# Mutations in a nanobody modelled against a response regulator receiver domain

The starting design was a nanobody (VHH) set against helices, strands and loops of a response regulator receiver domain-containing protein from Alphaproteobacteria.

Target: MKQQLVSIVEDDRFFRESMERLLRSLGYKVHAFPSASQFLSSPHLGETACLIADVNMPGMTGLALYKQLVDTGRRIPTILVTAFPNDIDRARALADGVVLYLAKPVDHSTLTQCLSEILAP

Starting nanobody: DVQLQESGGGSVQAGGSLTLSCTASGLNSRLQLIGWYRQAPGKERELIATILGRRLSNYKDSVQGRFIITRDNTGDNTKSTVTLQMNRLKPEDTAVYYCNTRDIDSGIRTWGQGTRVTVSS

A model of the two together, with the target as the first chain:
């Protein structure tokens, strides 16, 4: 009951692995993917309780990934992270239903609190 | 059904402060994203601040550091009051301010009726 799946979509291997270790240390089940297409192809996609996705990735962006999930009826609470935050993208992401839009580097205490709010029973 | 009532609007001179309140009732879902939008004359409605749960806030860049969104810490999950403290107001902050809720699980949105803020130079 406590081990909810958090999926990470991030093309930078170092950041992806660092995030994976943090989230597992907090007690979550974690699947990490280097691309949106690999996440979308995962047999465990439907088990994802929260998605953390990088905005700027080769191929499909994090916002495009979120929109595709919504368009296919998958309402997964989603946090977007980006090295290049801006007001226009933040406003669009939040209006489209993204839960939070965070600048990199992501503060670990902020992420911990966010996940506890999203995944609280 | 979620019901929203905004209050606190009015007229101030540039440099002044106002506090807006949004009282939400009928919050029967697990988690709501509550936010403030504004619409200036002739402009599109824009998101300015959000709060998820009790403390996770996001701001439009132009209000970061001047506006503070907070949510009461009552134990009654069916009601909540969200406050927008607006400091160092500028004429460009003149708008009708709308409270909005979004149910994280269903995506259903509710809008308030709006409260007018006028900032004169």
């Amino acid at each position: 009951m406590k081990q909810q799946l958090v999926s990470i979509v991030e093309d930078d291997r170092f950041f992806r692995e660092s995030m994976e270790r943090l989230l597992r240390s907090l007690g979550y089940k974690v699947h990490a993917f280097p691309s949106a297409s690999q996440f979308l192809s995962s047999p465990h996609l439907g088990e994802t309780a929260c998605l953390i996705a990088d905005v700027n990735m080769p191929g499909m962006t994090g916002l495009a990934l979120y929109k595709q999930l919504v368009d296919t009826g998958r309402r997964i609470p989603t946090i977007l992270v980006t090295a290049f935050p801006n007001d226009i993208d933040r406003a669009r992401a939040l209006a489209d239903g993204v839960v939070l839009y965070l600048a990199k580097p992501v503060d670990h205490s902020t992420l911990t609190q966010c996940l506890s709010e999203i995944l609280a029973p | 059904d979620v019901q929203l009532q905004e209050s606190g609007g009015g007229s101030v001179q540039a440099g002044g402060s106002l506090t807006l309140s949004c009282t939400a009732s009928g919050l029967n879902s697990r988690l709501q994203l509550i936010g403030w939008y504004r619409q200036a004359p002739g402009k599109e409605r824009e998101l300015i601040a959000t709060i998820l749960g009790r403390r996770l806030s996001n701001y439009k860049d132009s209000v970061q550091g001047r506006f503070i969104i907070t949510r009461d810490n009552t134990g009654d999950n069916t009601k909540s009051t969200v406050t927008l403290q607006m400091n160092r107001l500028k004429p460009e902050d003149t708008a009708v301010y709308y409270c909005n809720t979004r149910d994280i699980d269903s995506g259903i949105r509710t809008w308030g009726q709006g409260t007018r803020v006028t900032v004169s130079s």

Numbering is sequential along each chain, without an antibody scheme. All structures and outcomes were computed from models of the interface, and none was measured.

The nanobody's CDR1 met target Ile118, while CDR2 lay across target Leu94, Val99 and the helix bearing Cys114. CDR3 covered the target's loops at Arg75, Pro77 and Gly97. Framework residues Lys60 and Asp61 formed salt bridges with target Asp87 and Arg90, respectively. Each mutant was built on and compared with the best design so far, the incumbent.

## R30W

R30W was far inferior by the score. In CDR1, Arg30 had hydrogen-bonded to the backbone of target Ile118. The mutant could not be placed reliably, so its contacts were unknown; a rigid indole may have been a poor substitute for a flexible polar chain.

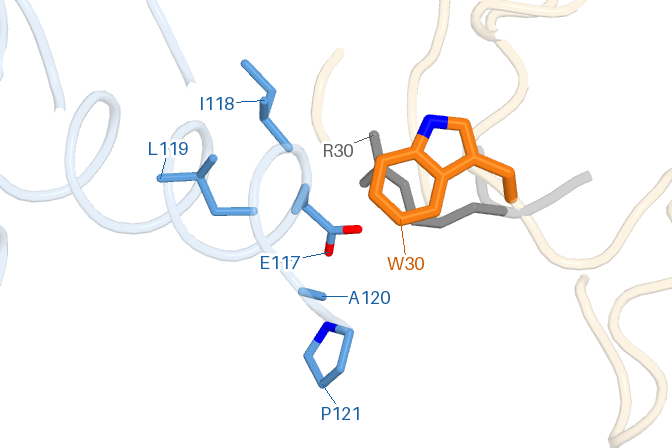
R30W near target Ile118 and Ala120, with the mutant laid onto the earlier pose (old side chain gray, new one orange, target residues blue). Only one of the repeated predictions is pictured each time, with dashes for its possible hydrogen bonds; the discussion ignores those that don't recur across predictions.

## L52K

L52K was predicted to destabilize the complex severely. Leu52 of CDR2 had rested against target Val99 and Ile118, whereas the mutant gave no trustworthy binding geometry. Placing a charge on this hydrophobic patch was a plausible cause.

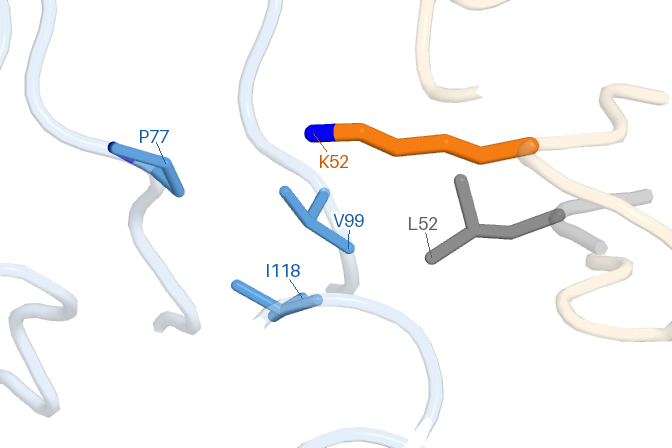
L52K with target Pro77, Val99 and Ile118.

## D105R

D105R improved predicted binding and became the incumbent. In CDR3, Asp105 had only grazed target Arg75, and arginine grazed both Arg75 and Pro77. Binder Arg102 gained a hydrogen bond to the backbone of target Ala95, while binder Arg30 lost its bond to target Ile118. These changes did not clearly explain the gain.

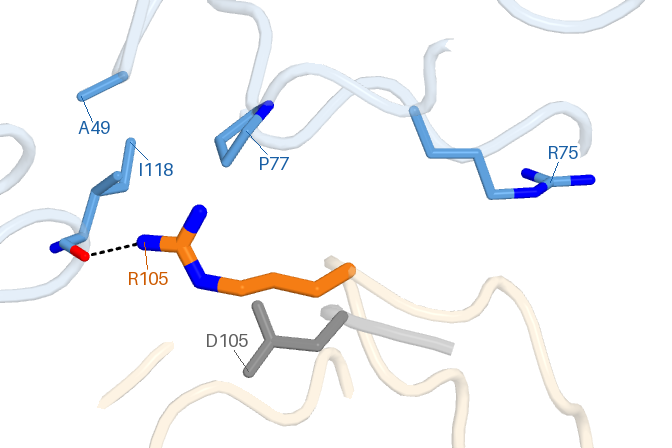
D105R with target Ala49, Arg75, Pro77 and Ile118.

## L56F

With L56F, predicted binding was reduced. Like leucine, phenylalanine at this CDR2 position contacted target Leu100, Gln113, Cys114 and Glu117, and binder Arg55 added a hydrogen bond to target Gln113. The contacts offered no explanation, although the ring may have been too bulky against the helix.

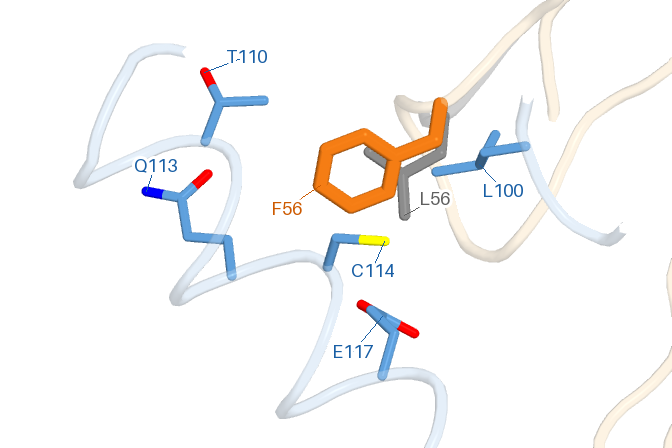
L56F with target Leu100, Gln113, Cys114 and Glu117.

## G107E

G107E was inferior by the score. Glutamate lay against target Arg75, which the CDR3 glycine had scarcely reached, but formed no salt bridge. Among other shifts, binder Arg102 exchanged its backbone partner, target Ala95, for Gly97. Losing glycine's flexibility may have cost more than the new contact returned.

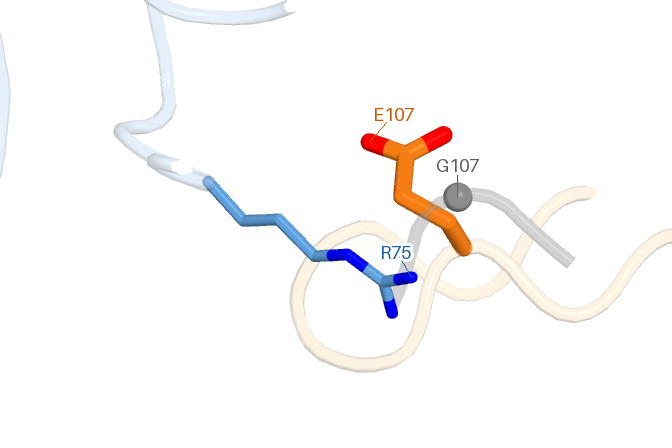
G107E with target Arg75.

## R55S

R55S left predicted binding essentially unchanged. Serine hydrogen-bonded to target Gln113, which Arg55 of CDR2 had only brushed, and binder Leu47 gained contact with target Ala91. The new bond may merely have replaced one to water, and the mutation was not retained.

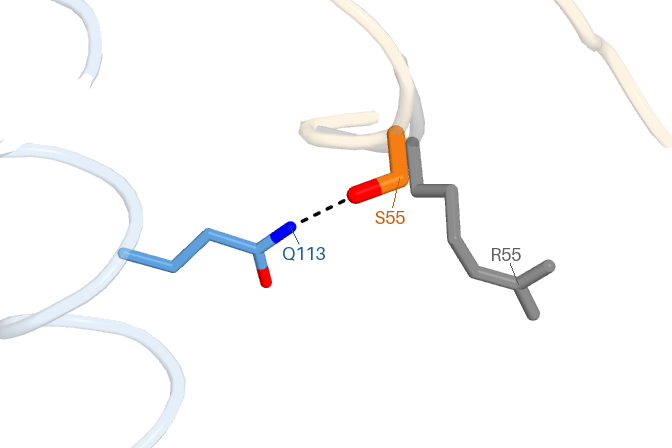
R55S with target Gln113.

## R102H

R102H was predicted to stabilize the complex greatly and joined D105R in the incumbent. Arg102 of CDR3 had contacted target Gly97 and bonded to the Ala95 backbone, but sat near the like charge of target Arg75. Histidine instead lay against target Asp96, while binder Ile104 reached target Gly97 and binder Leu47 reached target Ala91. A shorter, largely neutral side chain probably relieved repulsion and let its neighbours settle.

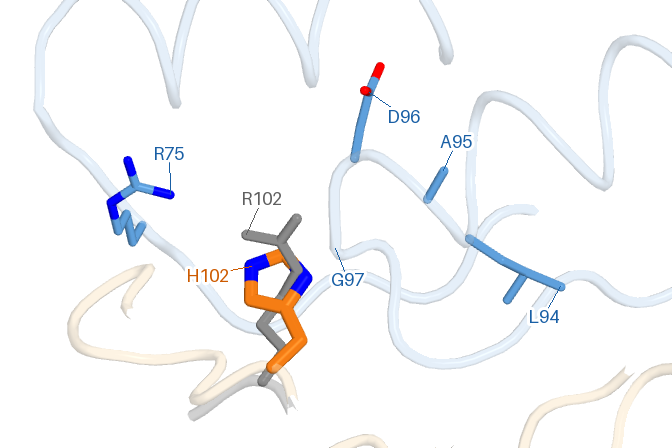
R102H with target Arg75, Ala95, Asp96 and Gly97.

## L33F

L33F was level with the incumbent by the score and was set aside. Leu33 of CDR1 had skimmed target Leu94, Val98 and Val99; phenylalanine sat more firmly on target Gly97 and Val99. Gains elsewhere came with lost packing by binder Leu31, Leu47 and Thr50, suggesting that contact was redistributed without net benefit.

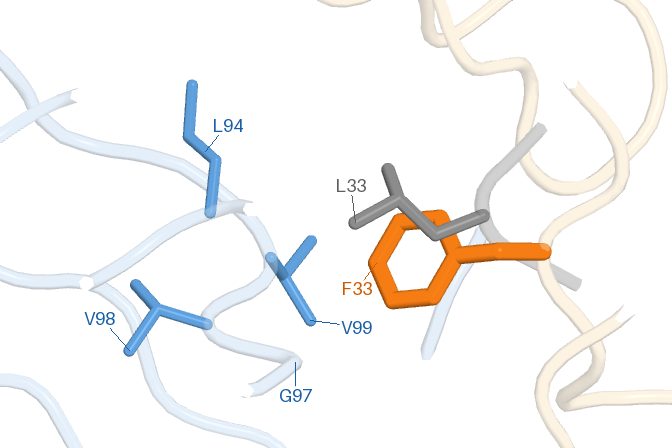
L33F with target Leu94, Gly97, Val98 and Val99.

## L52H

Predicted binding fell with L52H. Histidine preserved the CDR2 leucine's contact with target Val99, and binder Arg30 gained bonds to the target backbone at Ile118 and Ala120, but binder Leu31 left target Pro77. Together with L52K, this suggested that position 52 preferred an aliphatic side chain to a polar one.

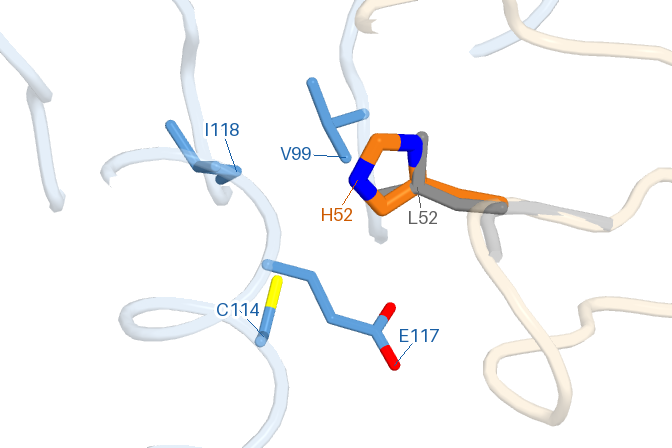
L52H with target Val99, Cys114, Glu117 and Ile118.

## N58Q

N58Q was superior by the score and was carried forward. Asn58 of CDR2 had contacted target Leu94 and hydrogen-bonded to the backbone of target Tyr101. Glutamine kept both interactions and also lay against target Leu100 and Tyr101, although binder Leu56 lost contact with target Glu117. The extra methylene apparently improved the fit to the strand while preserving the amide's bond.

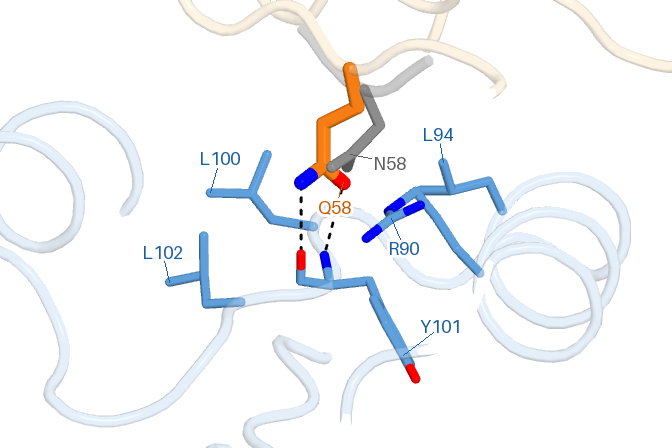
N58Q with target Leu94, Leu100 and Tyr101.

## Q58W

Q58W sharply reduced predicted binding. Tryptophan lay against target Arg90, Ala91 and Leu94, giving up glutamine's contacts with target Leu100 and Tyr101, including the backbone hydrogen bond. The salt bridge between binder Asp61 and target Arg90 also disappeared. The indole seemed too large to serve where a slender amide had fitted.

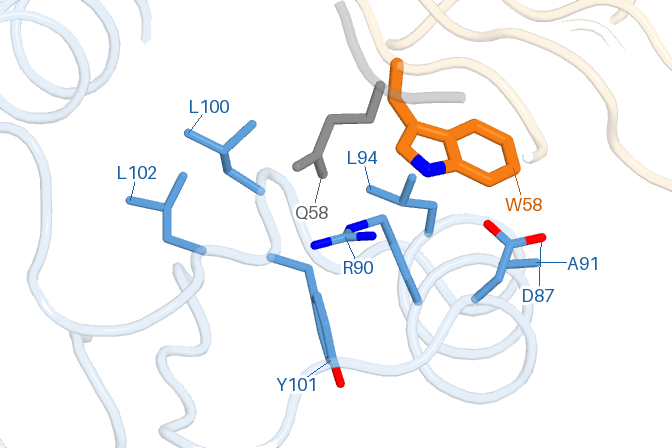
Q58W with target Arg90, Ala91, Leu94, Leu100 and Tyr101.

## L31W

L31W was predicted to destabilize the complex. Leu31 of CDR1 had spanned target Pro77 and Ile118, but tryptophan retained only Ile118, and binder Leu52 lost contact with target Glu117. Shape probably mattered more here than additional hydrophobic surface.

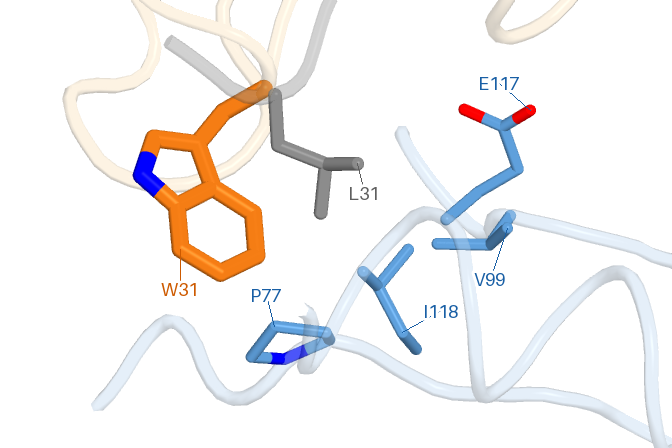
L31W with target Pro77 and Ile118.

## L56T

L56T made no appreciable difference to predicted binding, and the incumbent stood. Leucine had contacted target Gln113 and Cys114, whereas threonine met target Leu100 and Cys114, with gains and losses elsewhere. This CDR2 position appeared to tolerate a smaller side chain better than the larger phenylalanine.

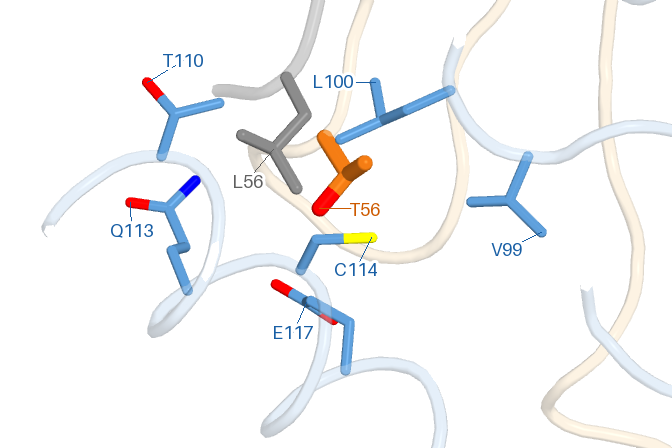
L56T with target Leu100, Gln113 and Cys114.

## R54G

Predicted binding was about the same with R54G, which was not adopted. Both arginine and glycine made only marginal contact with target Glu117, so this CDR2 side chain probably contributed little despite its complementary charge.

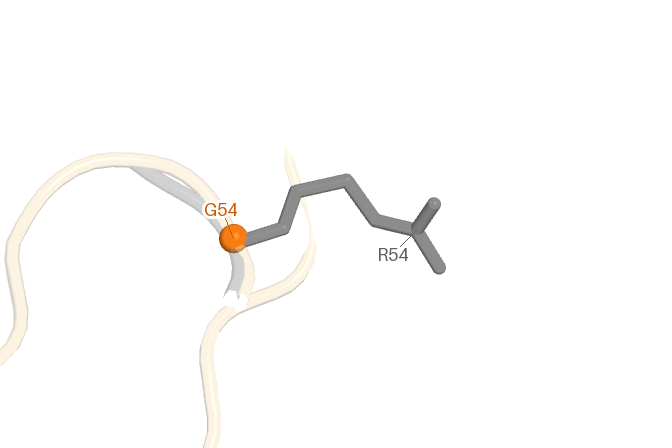
R54G, with no target residue close enough to be drawn.

## G53P

G53P was neutral by the score and was not kept. Proline rested on target Glu117, which the CDR2 glycine had hardly met, and the backbone of binder Arg54 bonded to target Gln113 and Glu117. The loop apparently accepted the rigid residue, but the added contacts brought no predicted advantage.

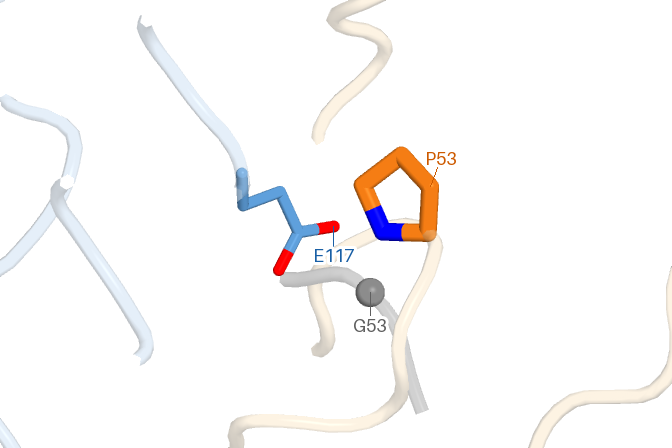
G53P with target Glu117.

## The final design and the target's preferences

The best design, N58Q+R102H+D105R, was far superior to the start by the score, and its interface was predicted with confidence.

Final nanobody: DVQLQESGGGSVQAGGSLTLSCTASGLNSRLQLIGWYRQAPGKERELIATILGRRLSQYKDSVQGRFIITRDNTGDNTKSTVTLQMNRLKPEDTAVYYCNTHDIRSGIRTWGQGTRVTVSS

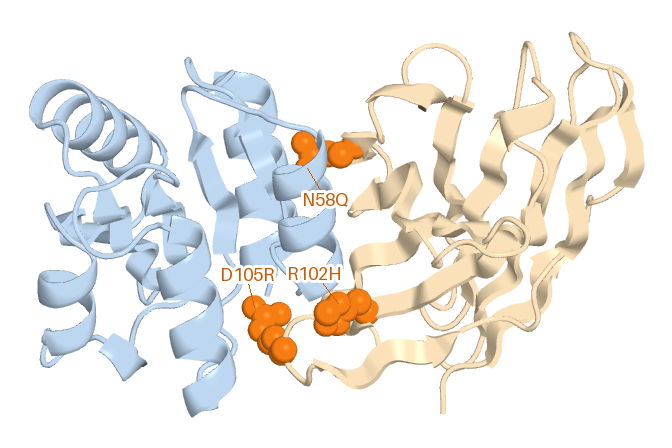
The final complex, with the target pale blue, the binder pale orange and side chains differing from the start as orange spheres.

The predictions favored aliphatic side chains on the target's hydrophobic surface: binder Leu31 on target Pro77 and Ile118, and binder Leu52 on target Val99. At binder position 58 they favored glutamine, which covered target Leu94 and Leu100 while bonding to the Tyr101 backbone. In CDR3, histidine was preferred to arginine at 102, probably because of target Arg75. Arginine was preferred to aspartate at 105 and, in the final model, bonded to the backbone of target Ile118.

Binder Leu47 and Ile104 supplied further packing, and the salt bridges from binder Lys60 and Asp61 to target Asp87 and Arg90 were present in the final model, though these positions were never mutated. The substitutions tried at binder positions 33 and 53 to 55, and threonine at 56, changed little. The predictions argued against tryptophan at binder positions 30, 31 and 58, phenylalanine at 56, glutamate at 107, and charged or polar residues at 52.